# A nanobody against a lipocalin-like domain-containing protein

The surface this nanobody covers, on a lipocalin-like domain-containing protein from Synechococcales, consists of strands bearing aromatic side chains and loops carrying both positive and negative charges.

Target sequence: MGLSWLKPSAALLLSTALMGAGFPQPDAKRMVGTWVLTDNDNVPFNLILRSDGSSLTVIGKRHPDLGKPQRMTRNQLLETGSWQRWGNGIRSTYPDGWTDTIQIGPAGPVQWSWKPGSSLNGAPSNHGKAVQLNSLEMGWVGAYKLAPTQKEKTAYLAVLTSNGLAFNNIDQVADGSWSLRTNGSVLIKWTSGWRSLLQRPSTGIPSPGQRFAVQHWRPGVSLDAPASANRSGQRL

Starting nanobody: QLQLVESGGGLVQAGGSLRLSCTASGSTDLMGWFRQGPGKEREFVAVIDLDDGKTYYVDSVKGRFTISRDNAKNTLYLQMNSLKSEDTAVYYCAAELKNEELRMYWGKGTRVTVSS

In silico complex, binder last:
């Protein structure tokens, strides 16, 4: 009678319960877009889910101190990943081994995140609310690569967050604020005193991979004066 | 890398004058002064474009502060006259390295305190 005391059906029932059998699954198309996720401390970050299965996060749980010298790394500005349906929501995974999820709960969407090496069956490393942005004015939220010029040989990154902050990885004082101009272009006012204008293409807010013109003005130079520098930007 | 070393900060009475200096370790296209007051964001004060010599000031310091450069010494100056208590801040030298754009290098700062 030793075989009846092994109950593999308990393990199978746990697996079945985790798959969420019998409940409608959310349409993956509805999950596409820009999300505001909060951590345990209500610090927001953005997760962008794309129809091609790619994902992008910008600025995580700890914003840099504004106006202080703090060189940003690429990985502090953004992470690129992939996402898929998972349980009653989605799972986004990254090369560094982090996992973010958006799960549809009784009181609305929530986020759970696990650090590398954690079991997804265990407690999350981080959790909070998830809110999908539905404002067209927030369509610029994301990450951008700025091309080298003849004078500045280094390409660099800039990110725009849903709370009106901007960050780059080229300056030691790497923060700023952004706002929309009346024509839908983005004006970034860097703490360094530089201003950057991300010009809206005639086709609308740039899609991933699309190039657009960027103008820069040195500290003190009027925006009505000729730009101090020009470069190509590309939405990531 | 570009290193910037500020000097000349200190305690001064309102209405007084102070001159800040900043030496740069390399060639620069732009140099300037920024400040951060207690509980405030860092703000632009004055810059000089080293290609054409043009200077720019924040409105609150126009007529009181003068930015200048000694090219032979690779040294930036800020002459601050008619100092006010609202000029109290840590003053930072900042520069753009030659052949770079948008990238600013920063000194550690020098404290200016204006007493009433």
């Amino acid at each position: 009678m030793g075989l009846s005391w092994l109950k593999p059906s308990a393990a199978l029932l746990l697996s079945t319960a985790l798959m969420g059998a019998g409940f409608p699954q959310p349409d993956a198309k509805r999950m596409v877009g820009t999300w505001v996720l909060t951590d345990n401390d209500n610090v927001p970050f953005n997760l962008i889910l794309r129809s091609d299965g790619s994902s992008l996060t910008v600025i995580g749980k700890r914003h840099p101190d504004l106006g202080k010298p703090q060189r940003m790394t690429r990985n502090q500005l953004l992470e690129t990943g992939s996402w898929q349906r998972w349980g009653n929501g989605i799972r986004s995974t990254y090369p560094d081994g982090w996992t973010d999820t958006i799960q549809i709960g009784p009181a609305g969407p929530v986020q759970w995140s696990w650090k590398p090496g954690s079991s997804l069956n265990g407690a999350p490393s981080n959790h909070g609310k998830a809110v999908q942005l539905n404002s067209l004015e927030m369509g610029w939220v994301g990450a951008y690569k700025l091309a080298p010029t003849q004078k500045e040989k280094t390409a660099y990154l800039a990110v725009l967050t849903s709370n009106g902050l901007a960050f780059n990885n080229i300056d030691q004082v790497a923060d700023g604020s952004w706002s929309l101009r009346t024509n839908g272009s983005v004006l970034i006012k860097w703490t360094s005193g530089w201003r950057s204008l991300l010009q809206r293409p005639s086709t609308g807010i740039p899609s991933p991979g699309q190039r657009f013109a960027v103008q820069h003005w040195r500290p003190g130079v009027s925006l009505d004066a000729p730009a101090s520098a020009n470069r190509s930007g590309q939405r990531l | 890398q570009l290193q910037l070393v500020e000097s000349g900060g200190g305690l001064v009475q309102a209405g007084g004058s102070l001159r800040l200096s900043c030496t740069a370790s390399g060639s620069t296209d732009l140099m300037g002064w920024f400040r951060q007051g207690p509980g405030k964001e860092r703000e632009f004060v004055a810059v000089i474009d080293l290609d054409d010599g043009k200077t720019y000031y924040v409105d609150s310091v126009k007529g009181r502060f003068t930015i200048s450069r000694d090219n032979a010494k690779n040294t930036l100056y800020l002459q601050m006259n008619s100092l006010k208590s609202e000029d109290t801040a840590v003053y930072y030298c900042a520069a753009e390295l030659k052949n770079e754009e948008l990238r600013m290098y920063w000194g550690k700062g020098t404290r200016v305190t204006v007493s009433s």

Numbering runs sequentially along each chain rather than following an antibody scheme. All structures and outcomes here are computed predictions, not measurements.

At the start, the binder's third hypervariable loop, CDR3, lies across target Glu152, Ile170 and Trp194. CDR1, CDR2 and nearby framework residues meet the target loop from Arg218 to Val221. Each candidate is made from the running best, initially this starting design.

## Candidate 1: Asp29Lys + Glu101Asp

Modelling Asp29Lys + Glu101Asp suggests far poorer binding, with no reliable pose. Binder Asp29 normally pairs with target Lys151, while Glu101 reaches target Thr149 and Arg231. Reversing one charge and shortening the other side chain could each hurt.

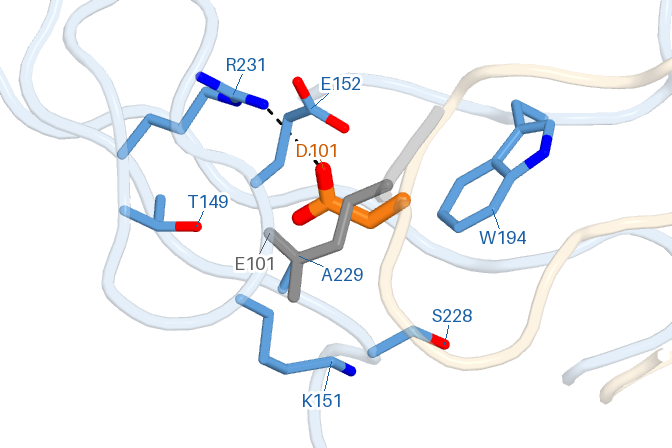
Glu101Asp, with the old side chain gray and the new orange, among blue target residues including Thr149, Lys151 and Arg231. Only one of the repeated predictions is pictured each time, with dashes for its possible hydrogen bonds; the text follows the consensus of the predictions, so the two can differ.

## Candidate 2: Asp49Phe + Arg103Thr

After Asp49Phe + Arg103Thr, the binder is predicted to hold on far more loosely than the running best. The changes remove the charges that pair with target Arg218 and Glu152, respectively. The pose is too uncertain to show what replaces those salt bridges.

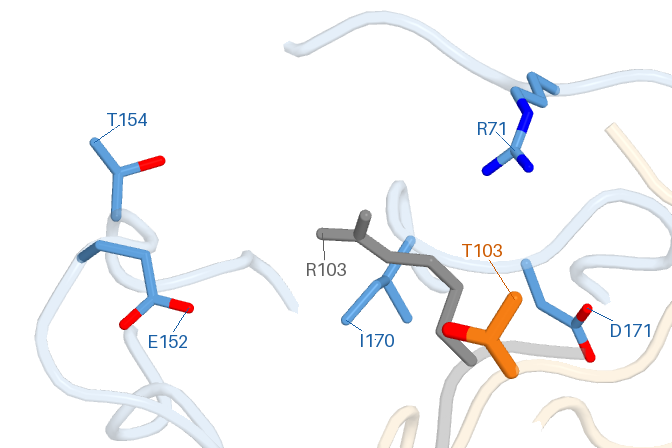
Arg103Thr near target Glu152, Thr154 and Ile170.

## Candidate 3: Asp49Tyr + Thr55Ile

Asp49Tyr + Thr55Ile raises predicted affinity, and both CDR2 changes carry forward. Binder position 49 gives up its salt bridge to target Arg218, instead resting against that arginine and hydrogen bonding to the backbone of target Pro219. Position 55 makes no lasting contact before or after. Tyrosine's ring and hydroxyl offer a plausible explanation, but neither change is tested alone.

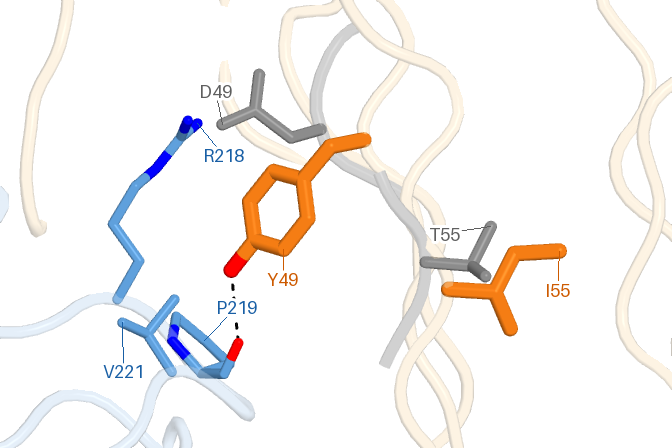
Asp49Tyr + Thr55Ile with target Arg218, Pro219 and Val221.

## Candidate 4: Tyr49Leu + Leu102Val

With Tyr49Leu + Leu102Val, the modelled grip is far worse, and no dependable pose emerges. Leucine cannot supply binder Tyr49's side-chain hydrogen bond, and valine may fall short of target Trp194 and His216, which Leu102 touches.

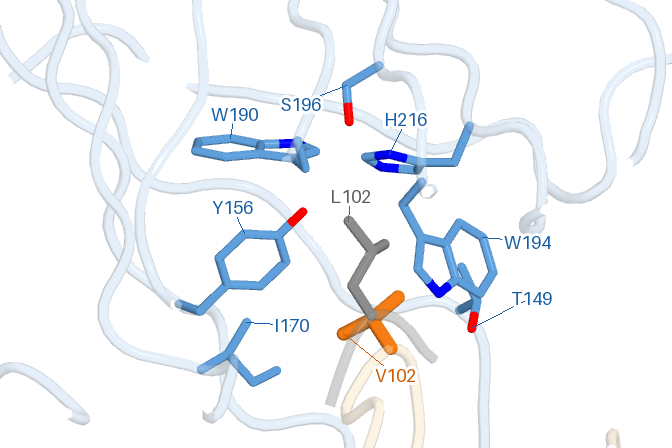
Leu102Val near target Trp190, Trp194 and His216.

## Candidate 5: Glu96Val + Arg103His

For Glu96Val + Arg103His, the prediction is greatly weakened binding. Binder Glu96 hydrogen bonds to target Trp194 and pairs with target Arg218, whereas valine only grazes the tryptophan. Binder His103 gains a hydrogen bond to target Arg71 but lacks arginine's links to target Glu152 and Thr154. The polar losses probably outweigh the gains.

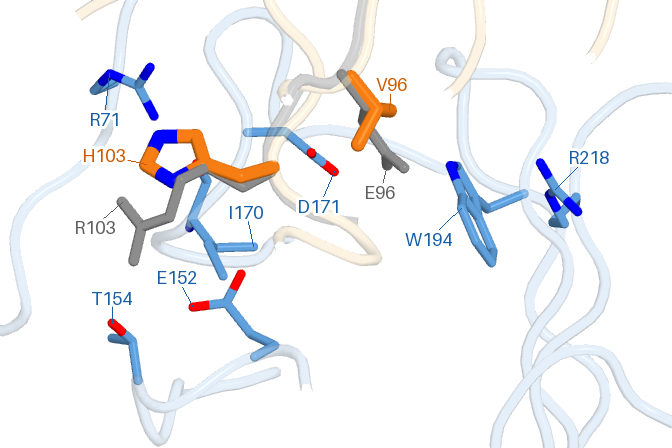
Glu96Val + Arg103His with target Arg71, Glu152, Trp194 and Arg218.

## Candidate 6: Asn99Lys

The Asn99Lys variant is predicted to be a much weaker binder than the running best. Either side chain merely brushes target Lys151 and Glu152, so direct contacts do not explain the drop. Repulsion from that lysine may contribute, as may binder Glu96's lost contact with target Trp194.

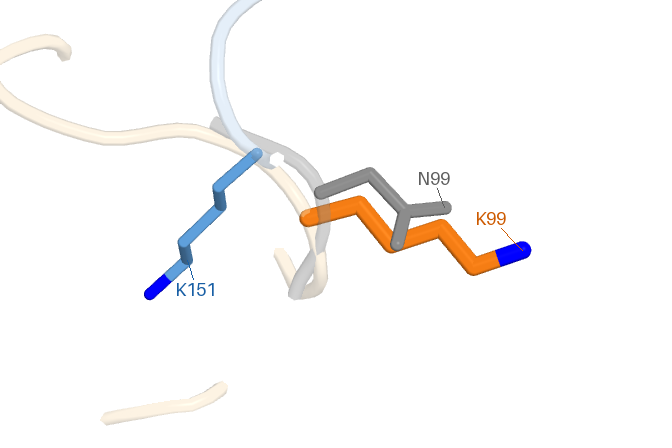
Asn99Lys beside target Lys151.

## Candidate 7: Arg103Pro

Modelling Arg103Pro suggests much poorer binding. Proline still touches target Ile170 but loses the salt bridge to target Glu152 and the hydrogen bond to target Thr154. Binder Asp29 also loses its salt bridges, so proline's constrained backbone may disturb the fit beyond CDR3.

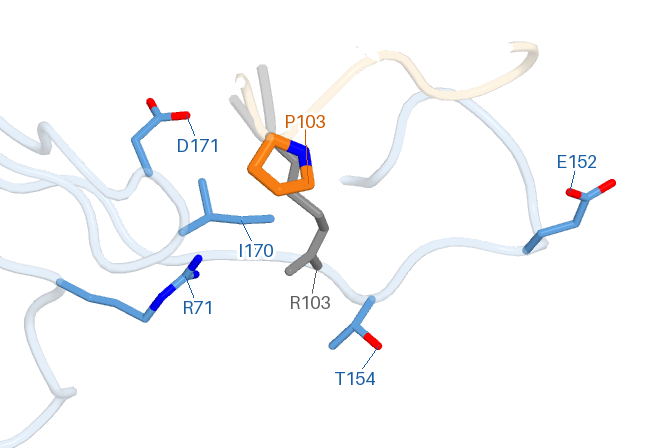
Arg103Pro near target Glu152, Thr154 and Ile170.

## Candidate 8: Asp29Ser + Arg103His

After Asp29Ser + Arg103His, the expected hold is looser. In the running best, Asp29 pairs with both target Lys151 and Arg218, which neutral serine cannot do. Binder His103 retains only the contact with target Ile170. Both changes remove charge pairing, so either could be responsible.

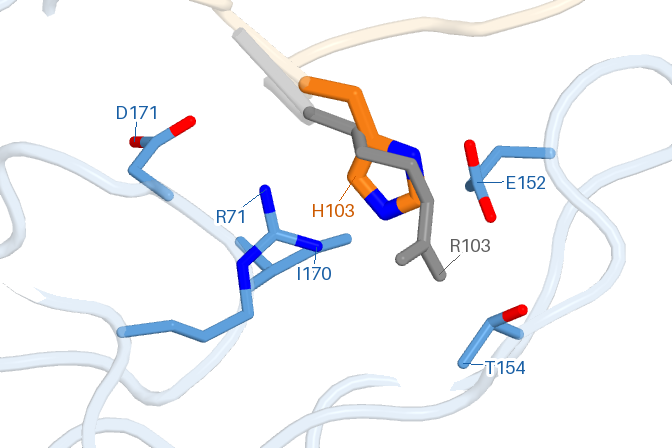
Arg103His near target Arg71, Glu152 and Ile170.

## Candidate 9: Asp52Gly

Asp52Gly raises computed affinity and joins the running best. Neither residue at this CDR2 position keeps contact with the target. Elsewhere, binder Leu30 meets target Pro219, and binder Met104 and Tyr105 engage target Gln172, although Asp29 loses its bridge to target Lys151. Glycine may let the loop settle differently, making the benefit indirect.

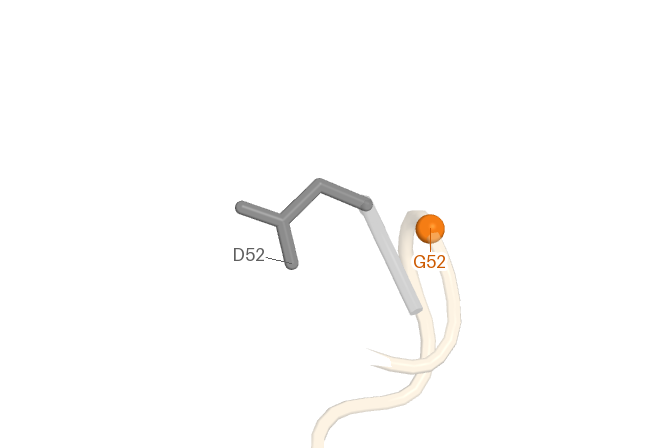
Asp52Gly, with no target residue near enough to draw.

## Candidate 10: Leu97Gly + Leu102Met

With Leu97Gly + Leu102Met, the binder is predicted to grip better, and both changes are kept. Binder Met102 preserves leucine's contacts with target Trp194 and His216 and adds target Trp190. A longer, flexible, sulfur-containing side chain plausibly suits these aromatic rings. Position 97 has no persistent contact either way, but glycine could help by reshaping CDR3.

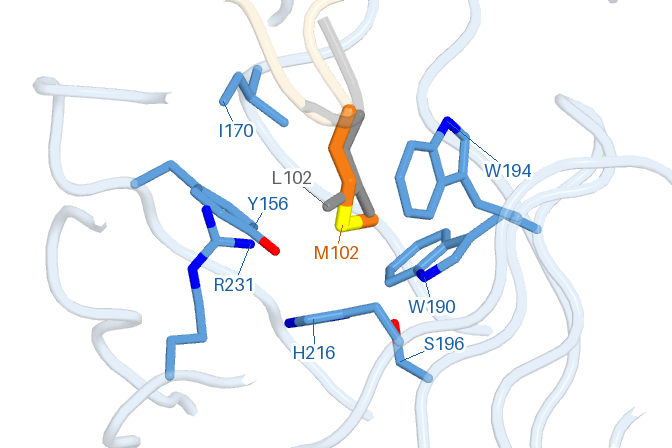
Leu102Met among target Trp190, Trp194 and His216.

## Candidate 11: Glu101Val

For Glu101Val, computed binding is greatly weakened. Valine still lies against target Glu152, Trp194 and Ala229, but the hydrogen bonds to target Thr149 and Glu152 and the salt bridge to target Arg231 disappear. Packing alone seems insufficient here.

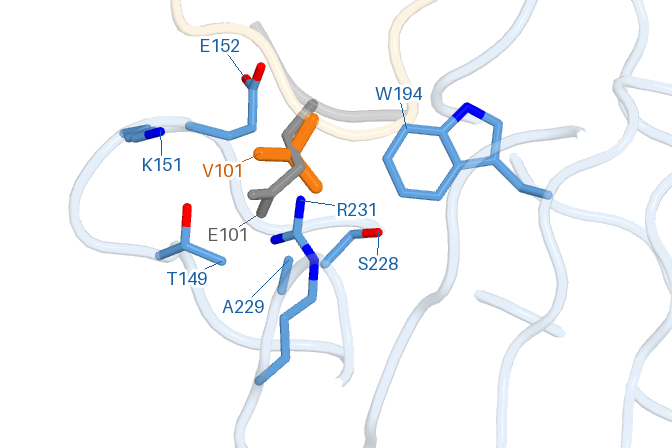
Glu101Val near target Thr149, Glu152 and Arg231.

## Candidate 12: Tyr49Val + Glu96Tyr

The Tyr49Val + Glu96Tyr variant is expected to be a far weaker binder, and its placement is uncertain. Both replaced residues contact target Arg218, one through a ring and the other through charge. Losing both may leave that arginine poorly accommodated.

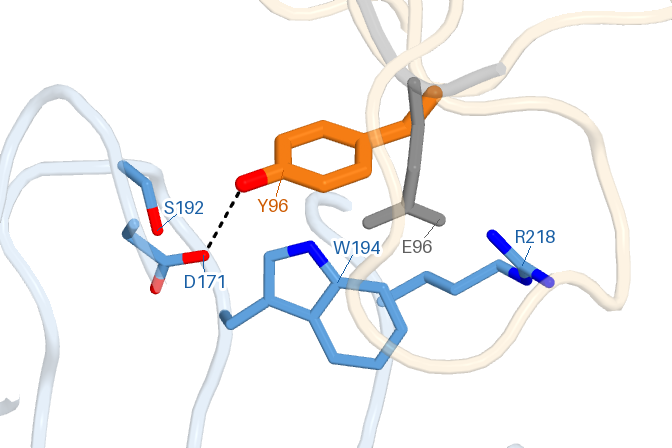
Glu96Tyr near target Trp194 and Arg218.

## Candidate 13: Tyr49Arg

Modelling Tyr49Arg points to far poorer binding. The new arginine still touches target Arg218, but it brings two positive charges together and loses the hydrogen bond to target Pro219. Binder Asp29's bridge to Arg218 also goes. Repulsion and lost bonds probably both contribute.

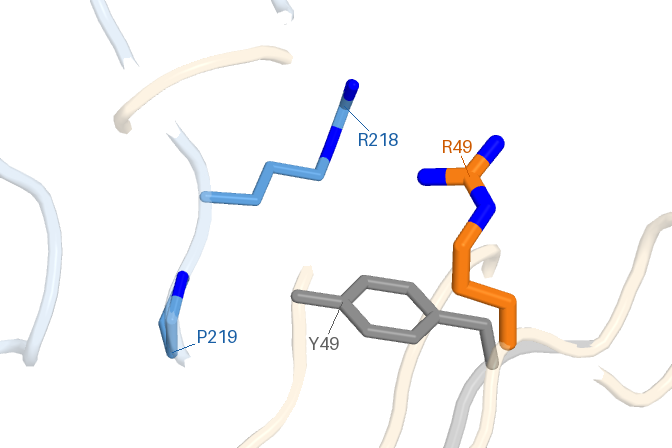
Tyr49Arg beside target Arg218 and Pro219.

## Candidate 14: Tyr56Ser + Tyr105Phe

After Tyr56Ser + Tyr105Phe, the modelled hold is looser than the running best's. Binder Ser56 gains a hydrogen bond to the backbone of target Gly220 but no longer reaches target Val221. Binder Phe105 keeps target Gln172 and loses target Arg71. The new bond apparently does not repay the reduced packing.

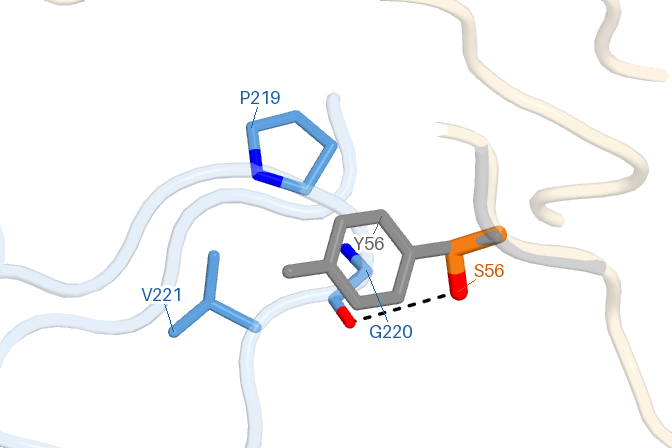
Tyr56Ser beside target Pro219, Gly220 and Val221.

## Candidate 15: Tyr49Arg + Glu101Asp

Tyr49Arg + Glu101Asp sharply lowers predicted affinity and leaves no trustworthy pose. Aspartate may be too short for binder Glu101's bonds to target Thr149 and Arg231. However, Tyr49Arg is already very costly alone, so aspartate's share is unknown.

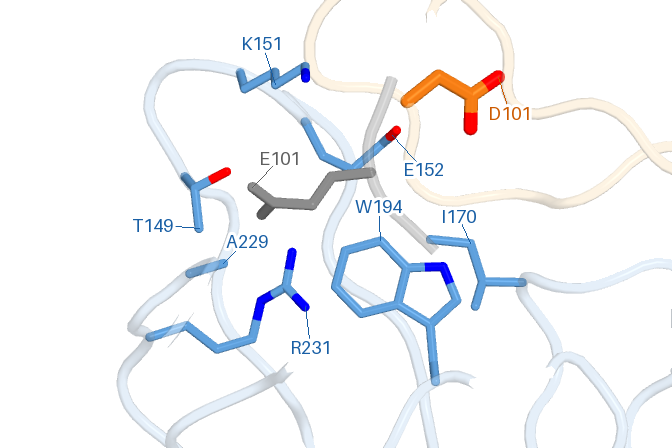
Glu101Asp, laid onto the earlier design's pose, near target Thr149, Lys151 and Arg231.

## Candidate 16: Asp29Ser + Asn99Met

With Asp29Ser + Asn99Met, the computed grip is worse. Serine gives up the salt bridges to target Lys151 and Arg218, while methionine, like the asparagine before it, only skims the target. The lost charge is a plausible cause, though it is not isolated.

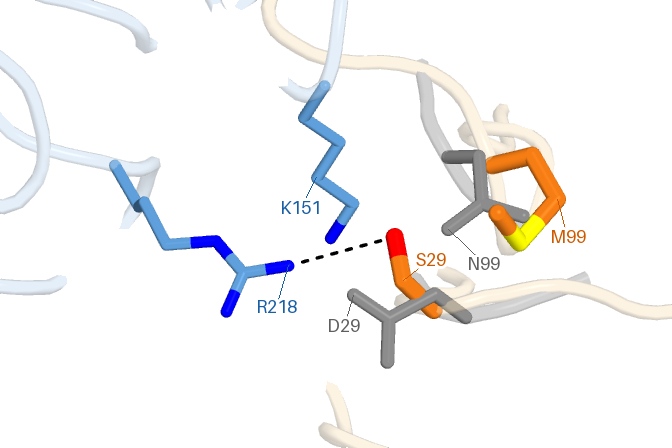
Asp29Ser + Asn99Met with target Lys151 and Arg218.

## Candidate 17: Glu96Gln + Asn99Tyr

For Glu96Gln + Asn99Tyr, the prediction is weakened binding. Glutamine resembles glutamate in size, yet loses both the salt bridge to target Arg218 and the hydrogen bond to target Trp194. Binder position 99 stays peripheral. This suggests that charge matters at 96, although tyrosine may also contribute.

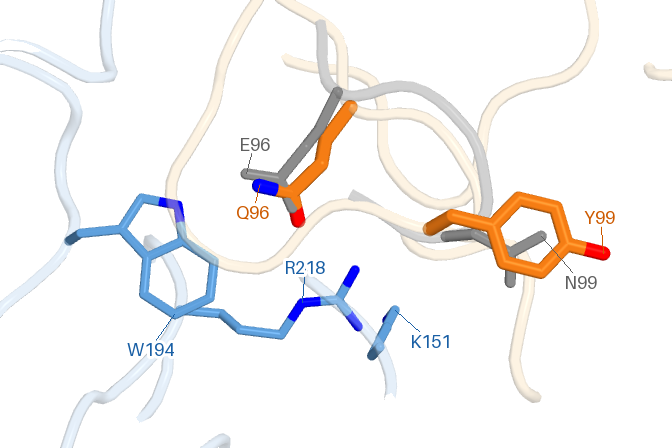
Glu96Gln + Asn99Tyr with target Lys151, Trp194 and Arg218.

## The overall best: Asp49Tyr + Asp52Gly + Thr55Ile + Leu97Gly + Leu102Met

Candidate 10, which inherits the changes of candidates 3 and 9, is the overall best. It is predicted to bind far better than the starting design, and its interface is modelled with confidence.

Final sequence: QLQLVESGGGLVQAGGSLRLSCTASGSTDLMGWFRQGPGKEREFVAVIYLDGGKIYYVDSVKGRFTISRDNAKNTLYLQMNSLKSEDTAVYYCAAEGKNEEMRMYWGKGTRVTVSS

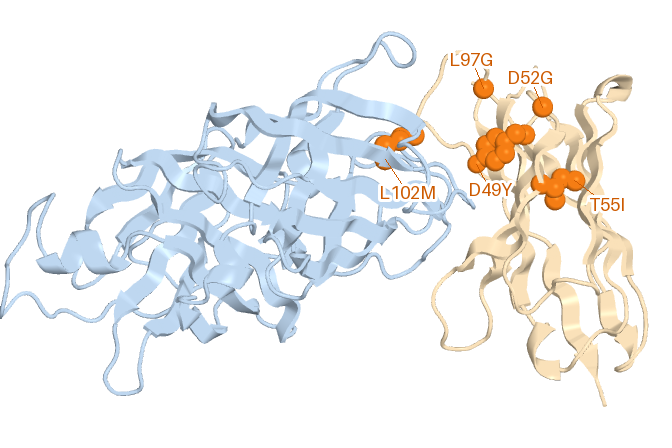
The whole final complex, with the target pale blue, the binder pale orange and side chains that differ from the start as orange spheres.

## What this target wants from a binder

The predictions favor hydrophobic packing surrounded by matched charges. Binder position 102 meets target Trp190, Trp194 and His216, where methionine, introduced with Gly97, does best among the residues tried. Around it, the favored pairings are binder Glu96 with target Trp194 and Arg218, binder Glu101 with target Thr149 and Arg231, binder Arg103 with target Glu152 and Thr154, and binder Asp29 with target Lys151 and Arg218. Single changes support Glu101 and Arg103, while the evidence for Asp29 and Glu96 comes from paired changes.

Along the target loop from Arg218 to Val221, the predictions favor tyrosines at binder positions 49 and 56. Away from direct contact they favor binder Gly52, while the separate value of Ile55 and Gly97 is unknown. Binder Phe44, Met104 and Trp106 also line the interface but are never varied.

The predictions argue against positive charge at binder position 49, lysine at 99, proline at 103 and valine at 101. More tentatively, they discourage neutralizing binder positions 29 or 96, or shortening the side chains at 56, 101 or 102.